Designing a nanobody against a DUF6438 domain-containing protein

The starting design is a 112-residue nanobody that lies across the strands and neighbouring loops of its target, a DUF6438 domain-containing protein from Bacteroidota. All structures here are predicted, and each verdict on binding is computed from them rather than measured.

Target: MKPTLYILLLILFSVSACKTQEKTQDTAVKEDTTIPKETEITQQTDPTPVKESLFITMERTPCLGMCPSYVIWIYNTGRVEYEGRTFAKKEGKHTKTLSKDAMDEITNMIKEIDFFNLEDKYDAQVTDIPSCIISVNLDGKKKKILDRYEGPKTLRNLEKLIDHHVIDDELIKVEE

Starting nanobody: EVQLVESGGGLVQAGGSLRLSCVASGITLEDALMAWYRQPPGNERDWVATIFLDLTAYADSVKGRFTVSRDNAKNTLYLQMNSLEPEDTATYYCWDTESRIWGQGTLVTVSS

Predicted starting complex, target first:
């Protein structure tokens, strides 16, 4: 009747996985031991490898009217650089850092709209309208799109989402 | 590593013309987002023109006078500057928008 006492053990698959171990003995120990964890994690020869890399570039060009013109750079760290040009609400160089939630929202939309399978160019034979040039680097893929006219609504939603997160009162002017 | 080398600057009289060149290495200009900027003496760098694919765009101050173009076979960007004015006096820079790499610049001086 002892066996039934260990229904837990029987079902456990075996803990067998465990037996490599135990008991007195087994932990063989010989061996293992000892060791301290060294340091491995804090070996410290491993500073956090934070090579910042470009995630998104978005440029809006002028038109004959009063179209805001600017460039946005978003880095994988959430760092934003911004350069406002003609008619931009914020003129000159600015910076901010996006929250993780903002970065996740942008990343999720890039995936949802299937950005990397869109066309390289959405253009028309219409003069003097502004363009949006958007470049994304994500998961080892890189793509640039010229969105001048008749781009997909989903692509324009991504462009607006980027504007929304970047261009607000949290932009800090960079003094030169 | 991206490298940009500008040339073609010099002294020119008002009303004259000049063509600047920017030879690129480490990138392929055919599908790059490129720009020209200029820095007048004692001032900040100002955007002049952008080129990407067949798109060209210009600052209002240079529209109709300046033309940006590209020779993909030579991997070279150009800025043709016509009807030059003393206010066009500046160091002109080629710029790769994604990498944010500048060239060393080429000085243009427009005398009246």
């Amino acid at each position: 009747m002892k066996p039934t006492l260990y229904i837990l053990l029987l079902i456990l698959f075996s803990v067998s996985a465990c037996k490599t171990q135990e008991k007195t003995q087994d932990t063989a120990v010989k061996e293992d031991t000892t060791i301290p964890k060294e340091t491995e994690i804090t070996q410290q020869t491993d500073p956090t490898p934070v090579k910042e890399s470009l995630f998104i570039t978005m440029e809006r060009t002028p038109c004959l009217g009063m179209c805001p013109s600017y460039v946005i750079w978003i880095y994988n760290t959430g760092r934003v650089e911004y350069e406002g040009r003609t008619f931009a609400k914020k003129e000159g160089k600015h910076t901010k850092t996006l929250s993780k939630d903002a970065m996740d929202e942008i990343t999720n939309m890039i995936k949802e709209i299937d950005f990397f399978n869109l066309e390289d160019k959405y253009d028309a034979q219409v003069t003097d309208i502004p363009s949006c040039i958007i470049s994304v680097n994500l998961d080892g893929k890189k793509k640039k799109i010229l969105d001048r006219y008749e781009g997909p609504k989903t692509l324009r939603n991504l462009e607006k989402l980027i504007d929304h997160h970047v261009i607000d009162d949290e932009l800090i002017k960079v003094e030169e | 590593e991206v490298q940009l080398v500008e040339s073609g600057g010099g002294l020119v009289q008002a009303g004259g013309s000049l063509r600047l060149s920017c030879v690129a290495s480490g990138i392929t200009l055919e599908d790059a987002l490129m720009a020209w900027y200029r820095q007048p003496p004692g001032n900040e760098r100002d955007w002049v023109a952008t080129i990407f694919l067949d798109l060209t765009a210009y600052a209002d101050s240079v529209k109709g006078r300046f033309t940006v173009s590209r020779d993909n076979a030579k991997n070279t960007l150009y800025l043709q500057m016509n009807s030059l004015e003393p206010e066009d006096t500046a160091t002109y820079y080629c710029w790769d928008t994604e990498s944010r790499i500048w060239g060393q610049g080429t000085l243009v001086t427009v005398s009246s």

Numbering is sequential along each chain, with no antibody scheme. The nanobody's Leu33 in CDR1, with Phe52 and Leu55 in CDR2, covers a hydrophobic patch around target Ile133 and Leu146. CDR3 meets target Trp73, Lys142 and Lys144, while framework residues Tyr37 and Trp47 reach target Arg85. Each variant alters the working design, the best nanobody so far.

1. What does Asp54Ser/Arg100Lys do? Predicted affinity is far lower, and no reliable pose emerges. In the starting design, Asp54 forms a salt bridge with target Lys121, while Arg100 rests against target Trp73 and Glu81 and hydrogen-bonds to Tyr75. Losing either the acidic group or arginine's flat guanidinium could be responsible.

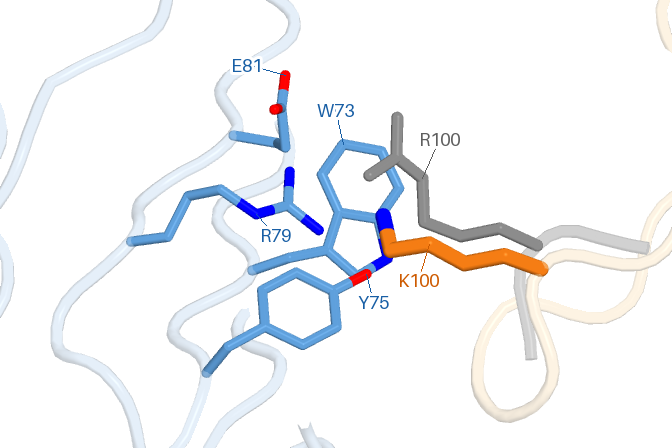
Arg100Lys overlaid on the earlier pose near target Trp73, Tyr75 and Glu81, with the old side chain gray, the new orange and target residues blue. These views use one predicted model apiece and draw its polar contacts as dashes; the description keeps to bonds found in a majority of the models.

2. How does Thr28Asp/Leu33Asn/Leu55Tyr fare? It is predicted to be very damaging, leaving the nanobody's placement uncertain. Thr28 has no lasting contact to lose, but both leucines touch target Ile133. Polar asparagine may suit that hydrophobic surface poorly, though the three effects cannot be separated.

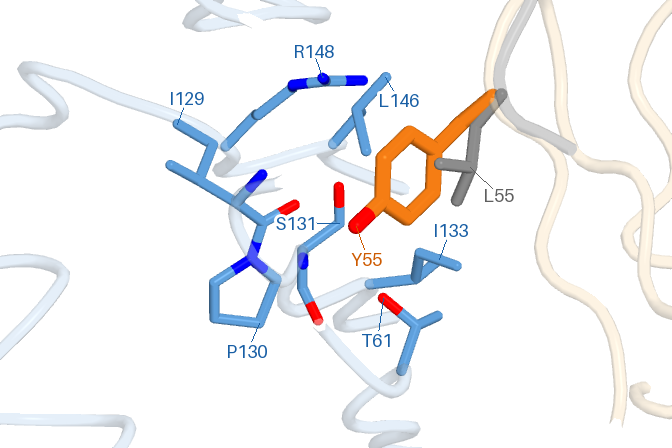
Leu55Tyr overlaid on the earlier pose near target Thr61, Ser131 and Ile133.

3. What about Thr28Ser/Leu55Tyr? Predicted affinity is much higher, and this becomes the working design. Tyr55 keeps leucine's contacts with target Ser131, Ile133 and Leu146, extends to Thr61 and Arg148, and hydrogen-bonds to Thr61 and Ser131. A ring tipped with a hydroxyl seems well matched to this hydrophobic patch with a polar rim. Ser28 makes no steady contact, so tyrosine is the likelier contributor, and the previous loss probably involves Asp28 or Asn33.

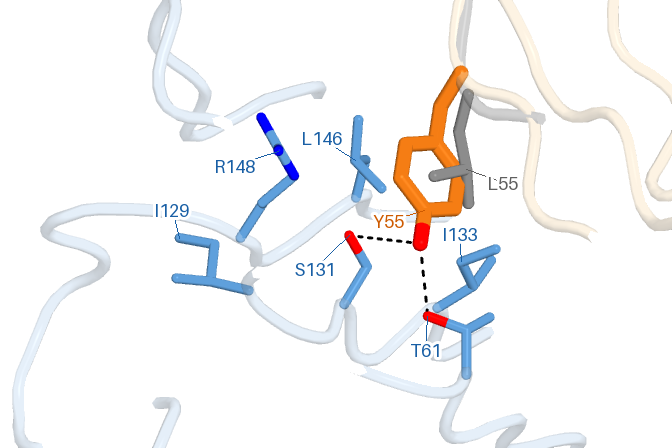
Leu55Tyr among target Thr61, Ser131, Ile133, Leu146 and Arg148.

4. Does Tyr58Arg/Arg100Asn change things? Predicted affinity is far lower, with no dependable pose. Tyr58 only grazes target Pro62, whereas Arg100 engages target Trp73, Tyr75 and Glu81. Asparagine may be too short to do likewise, although the new charge at 58 could also matter.

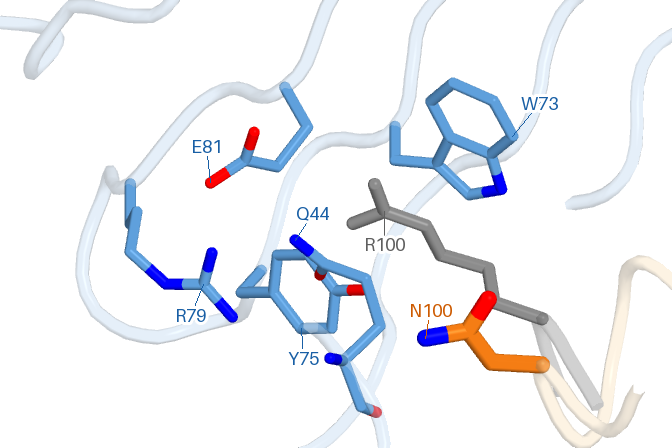
Arg100Asn overlaid on the earlier pose near target Trp73, Tyr75 and Glu81.

5. What follows from Asp31Thr/Tyr55Asn? The pair is predicted to be strongly damaging. Thr31 preserves the backbone hydrogen bond to target Lys144. Asn55 still bonds to target Ser131 and touches Leu146, but gives up Thr61, Ile133 and Arg148, suggesting that a small polar group cannot replace the ring's broad coverage.

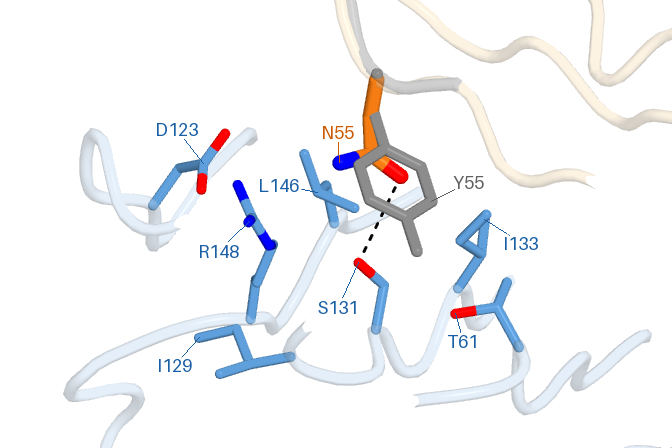
Tyr55Asn beside target Thr61, Ser131, Ile133 and Leu146.

6. How does Tyr58Leu/Glu98Phe/Arg100Tyr compare? Predicted affinity is much lower, and the complex cannot be modelled with confidence. In the working design, Glu98 forms salt bridges with target Lys142 and Lys144 and a hydrogen bond to Ser135. Phenylalanine's side chain can supply none of these, a plausible cost alongside the other two substitutions.

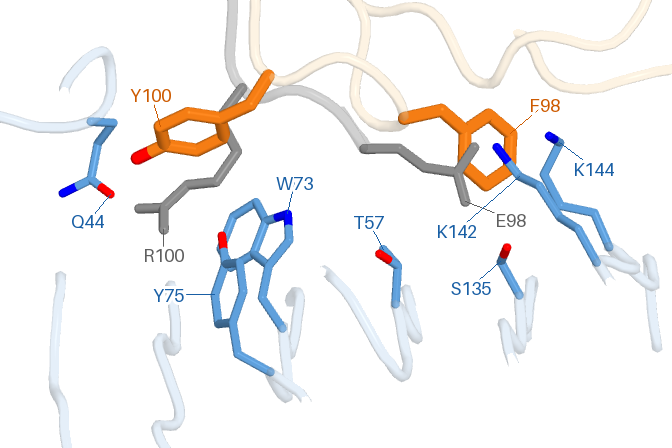
Glu98Phe/Arg100Tyr overlaid on the earlier pose near target Trp73, Lys142 and Lys144.

7. What happens with Thr50Asn/Ala57His/Arg100Lys? It is predicted to be highly damaging. Asn50 retains a hydrogen bond to target Glu59, His57 gains one to target Ser131, and Lys100 pairs with target Glu81. Yet the pose shifts, packing against target Glu59 and Glu83 is lost, and the links to target Tyr75 and Lys121 break. The new polar contacts apparently fail to offset the disturbed fit.

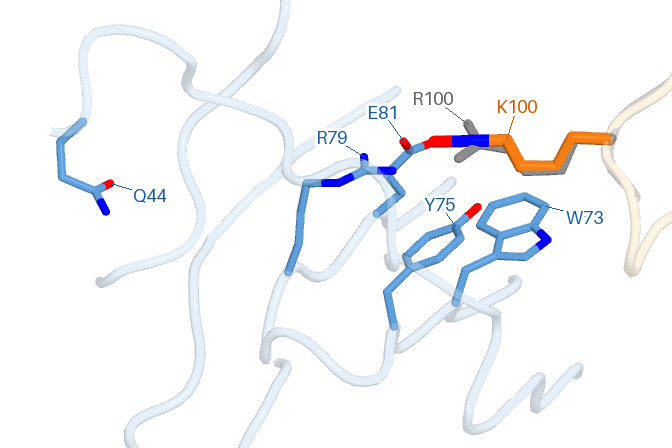
Arg100Lys beside target Trp73, Tyr75 and Glu81.

8. Where does Tyr55Ile/Tyr58Phe/Arg100Asn lead? Predicted affinity is far lower, without a trustworthy pose to inspect. Isoleucine lacks the hydroxyl that Tyr55 offers target Thr61 and Ser131, and Asn100 again shortens the side chain facing target Trp73. Either seems likelier to matter than the change at peripheral position 58.

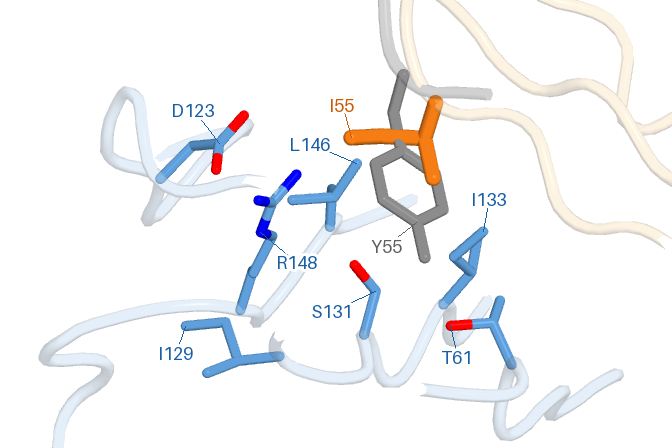
Tyr55Ile with target Thr61, Ser131, Ile133 and Leu146.

9. What is the effect of Leu33Tyr/Tyr55Phe? This variant is predicted to be very damaging. Phe55 keeps tyrosine's packing but loses the hydrogen bonds to target Thr61 and Ser131. Tyr33 stays on target Ile133, adding contact with Thr57 and a hydrogen bond to Glu59. The missing hydroxyl at 55, the extra bulk at 33, or both may explain the drop.

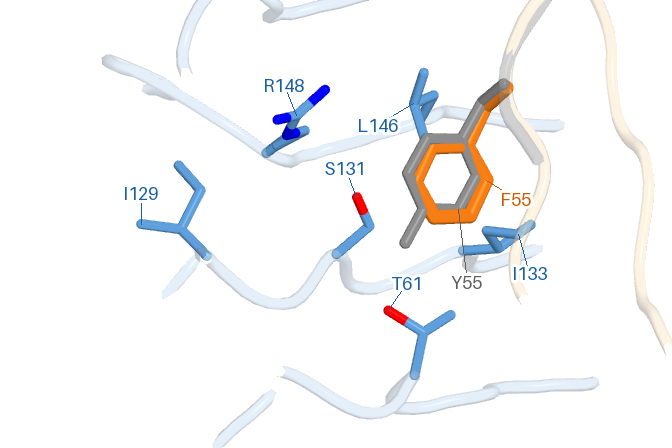
Tyr55Phe among target Thr61, Ser131, Ile133 and Arg148.

10. And Asp31Thr/Leu33Ile/Ser99Arg? It is predicted to be advantageous, and all three substitutions enter the working design. Ile33 holds target Ile133 and now also touches Lys144, Thr31 keeps the backbone bond to that lysine, and position 99 still has no steady partner. Isoleucine's branching may fit better, but the variant is also more positively charged, so no single substitution earns the credit.

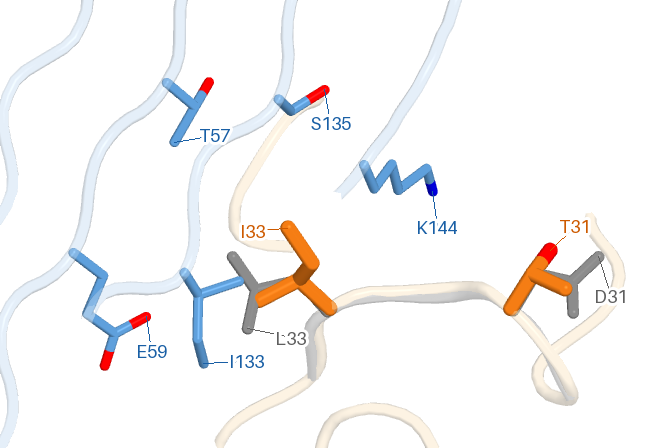
Asp31Thr/Leu33Ile near target Glu59, Ile133 and Lys144.

11. How does Tyr55Leu/Thr97Arg/Glu98Gln turn out? Predicted affinity is lower. The nanobody adopts a different pose, with Leu55 against target Met109 and Leu158, Arg97 paired with target Glu105, and Gln98 brushing target His164. Removing the hydroxyl at 55 and the charge at 98 may loosen its hold on the original site.

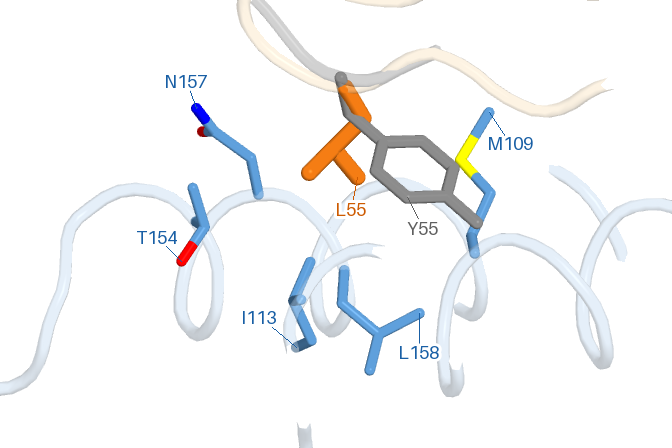
Tyr55Leu near target Met109, Thr154 and Leu158, with the old binder overlaid on the new pose.

12. What comes of Tyr58Phe/Thr97Ala/Arg100Lys? The combination is predicted to be severely damaging, and the pose shifts. Phe58 skims target Pro62 as before. Ala97 keeps the backbone bond to target Trp73 but no longer packs against it, while Lys100 keeps the salt bridge to target Glu81 but loses packing there. Close side-chain fit therefore seems to matter even when polar links survive.

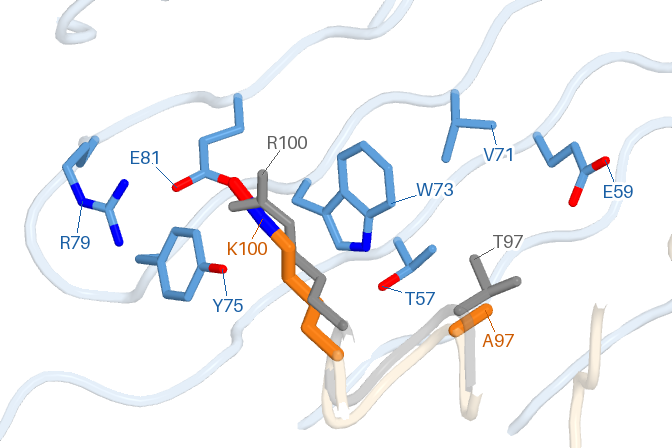
Thr97Ala/Arg100Lys beside target Trp73, Tyr75 and Glu81.

13. Does Ala32Asp/Asp54Trp/Trp95Val make a difference? Predicted affinity is much lower. Asp32 gains a salt bridge to target Lys144, while Trp54 trades the bridge to target Lys121 for packing and a hydrogen bond to target Asp123. The smaller Val95 loses tryptophan's contact with target Trp73. The lost bridge and aromatic contact may outweigh the gains.

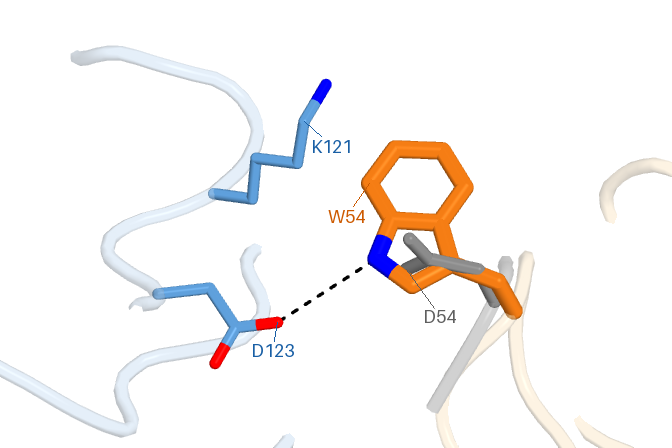
Asp54Trp with target Lys121 and Asp123.

14. What does Thr31Asp/Ile33Tyr/Thr97Tyr bring? It is predicted to be strongly damaging. Asp31 keeps its backbone bond, both tyrosines hydrogen-bond to target Glu59, and Tyr97 also reaches target Arg85 and Val71. However, position 33 leaves target Lys144, Glu98 leaves target Leu54, and Arg100 packs against target Tyr75 instead of Glu81. Crowding is possible, but the contacts do not clearly explain so large a loss.

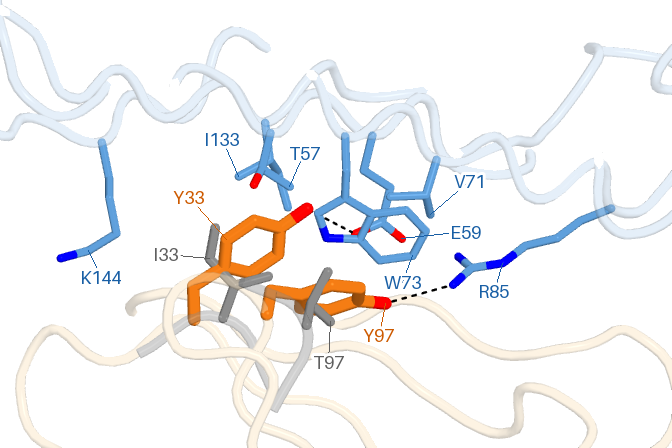
Ile33Tyr/Thr97Tyr among target Glu59, Trp73, Arg85 and Ile133.

15. How about Phe52Ile/Tyr55Asp? Predicted affinity is far lower. Ile52 retains target Ile133 and Lys144 but loses Leu146. Asp55 bonds to target Ser131 and touches Leu146, yet sheds the ring's other contacts and brings negative charge close to target Asp123. Thinner hydrophobic cover and repulsion could both contribute.

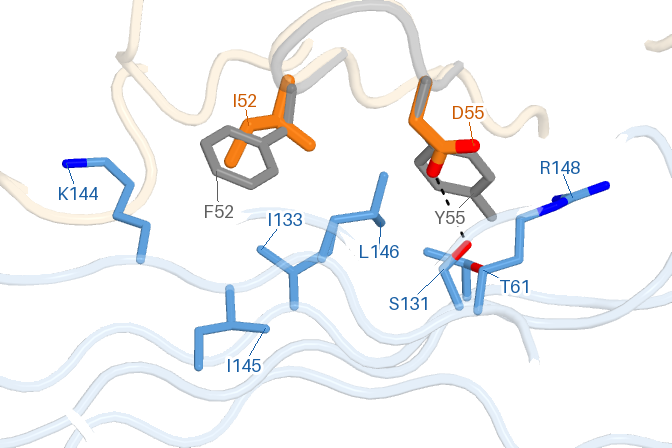
Phe52Ile/Tyr55Asp near target Ser131, Ile133, Lys144 and Leu146.

16. What results from Ile33Asn/Tyr55Gly? The pair is predicted to be very damaging. The nanobody settles elsewhere, with Asn33 bonding to the backbone of target Thr77 and touching target Thr97, and Gly55 scarcely reaching target Lys100. Both substitutions strip nonpolar surface from the contact with target Ile133, which probably undermines the original pose.

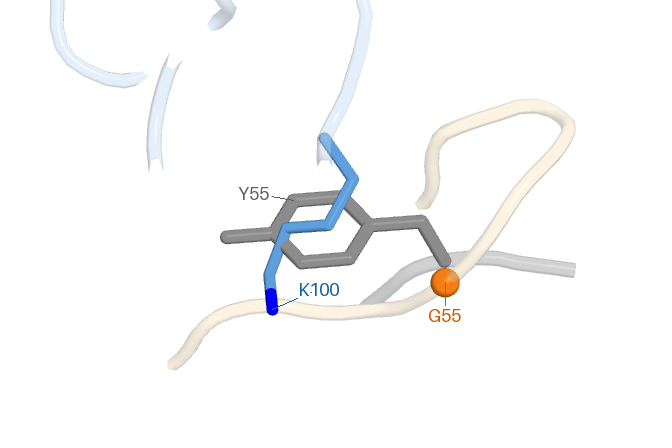
Tyr55Gly near target Lys100, with the old binder overlaid on the new pose.

The best design overall is variant 10, carrying Thr28Ser/Asp31Thr/Leu33Ile/Leu55Tyr/Ser99Arg relative to the start. Its predicted affinity is far higher than the starting design's, and its interface is modelled with confidence.

Final nanobody: EVQLVESGGGLVQAGGSLRLSCVASGISLETAIMAWYRQPPGNERDWVATIFLDYTAYADSVKGRFTVSRDNAKNTLYLQMNSLEPEDTATYYCWDTERRIWGQGTLVTVSS

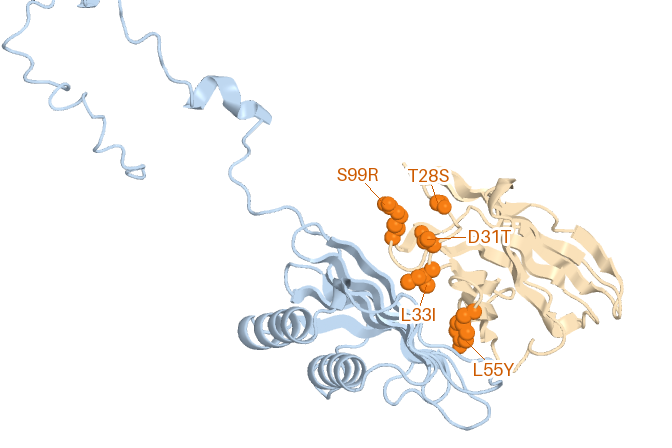
The whole final complex, with the target pale blue, the binder pale orange and side chains that differ from the start as orange spheres.

The predictions favor a binder that covers target Ile133 and Leu146 with an aliphatic residue at 33, phenylalanine at 52 and tyrosine at 55, whose hydroxyl can reach target Thr61 and Ser131. Around target Trp73, they favor the packing of Trp95, Thr97 and Arg100. Acidic side chains at binder positions 54 and 98 complement the target's lysines, while the nanobody's Tyr37, Trp47 and Thr50 support the interface around target Glu83, Arg85 and Glu59.

Because substitutions always come in groups, these preferences remain inferences. The predictions argue against removing the ring or hydroxyl at 55, putting asparagine or tyrosine at 33, neutralizing 54 or 98, or replacing the residues around target Trp73. They also give little reward for extra hydrogen bonds or salt bridges that come at the cost of existing packing.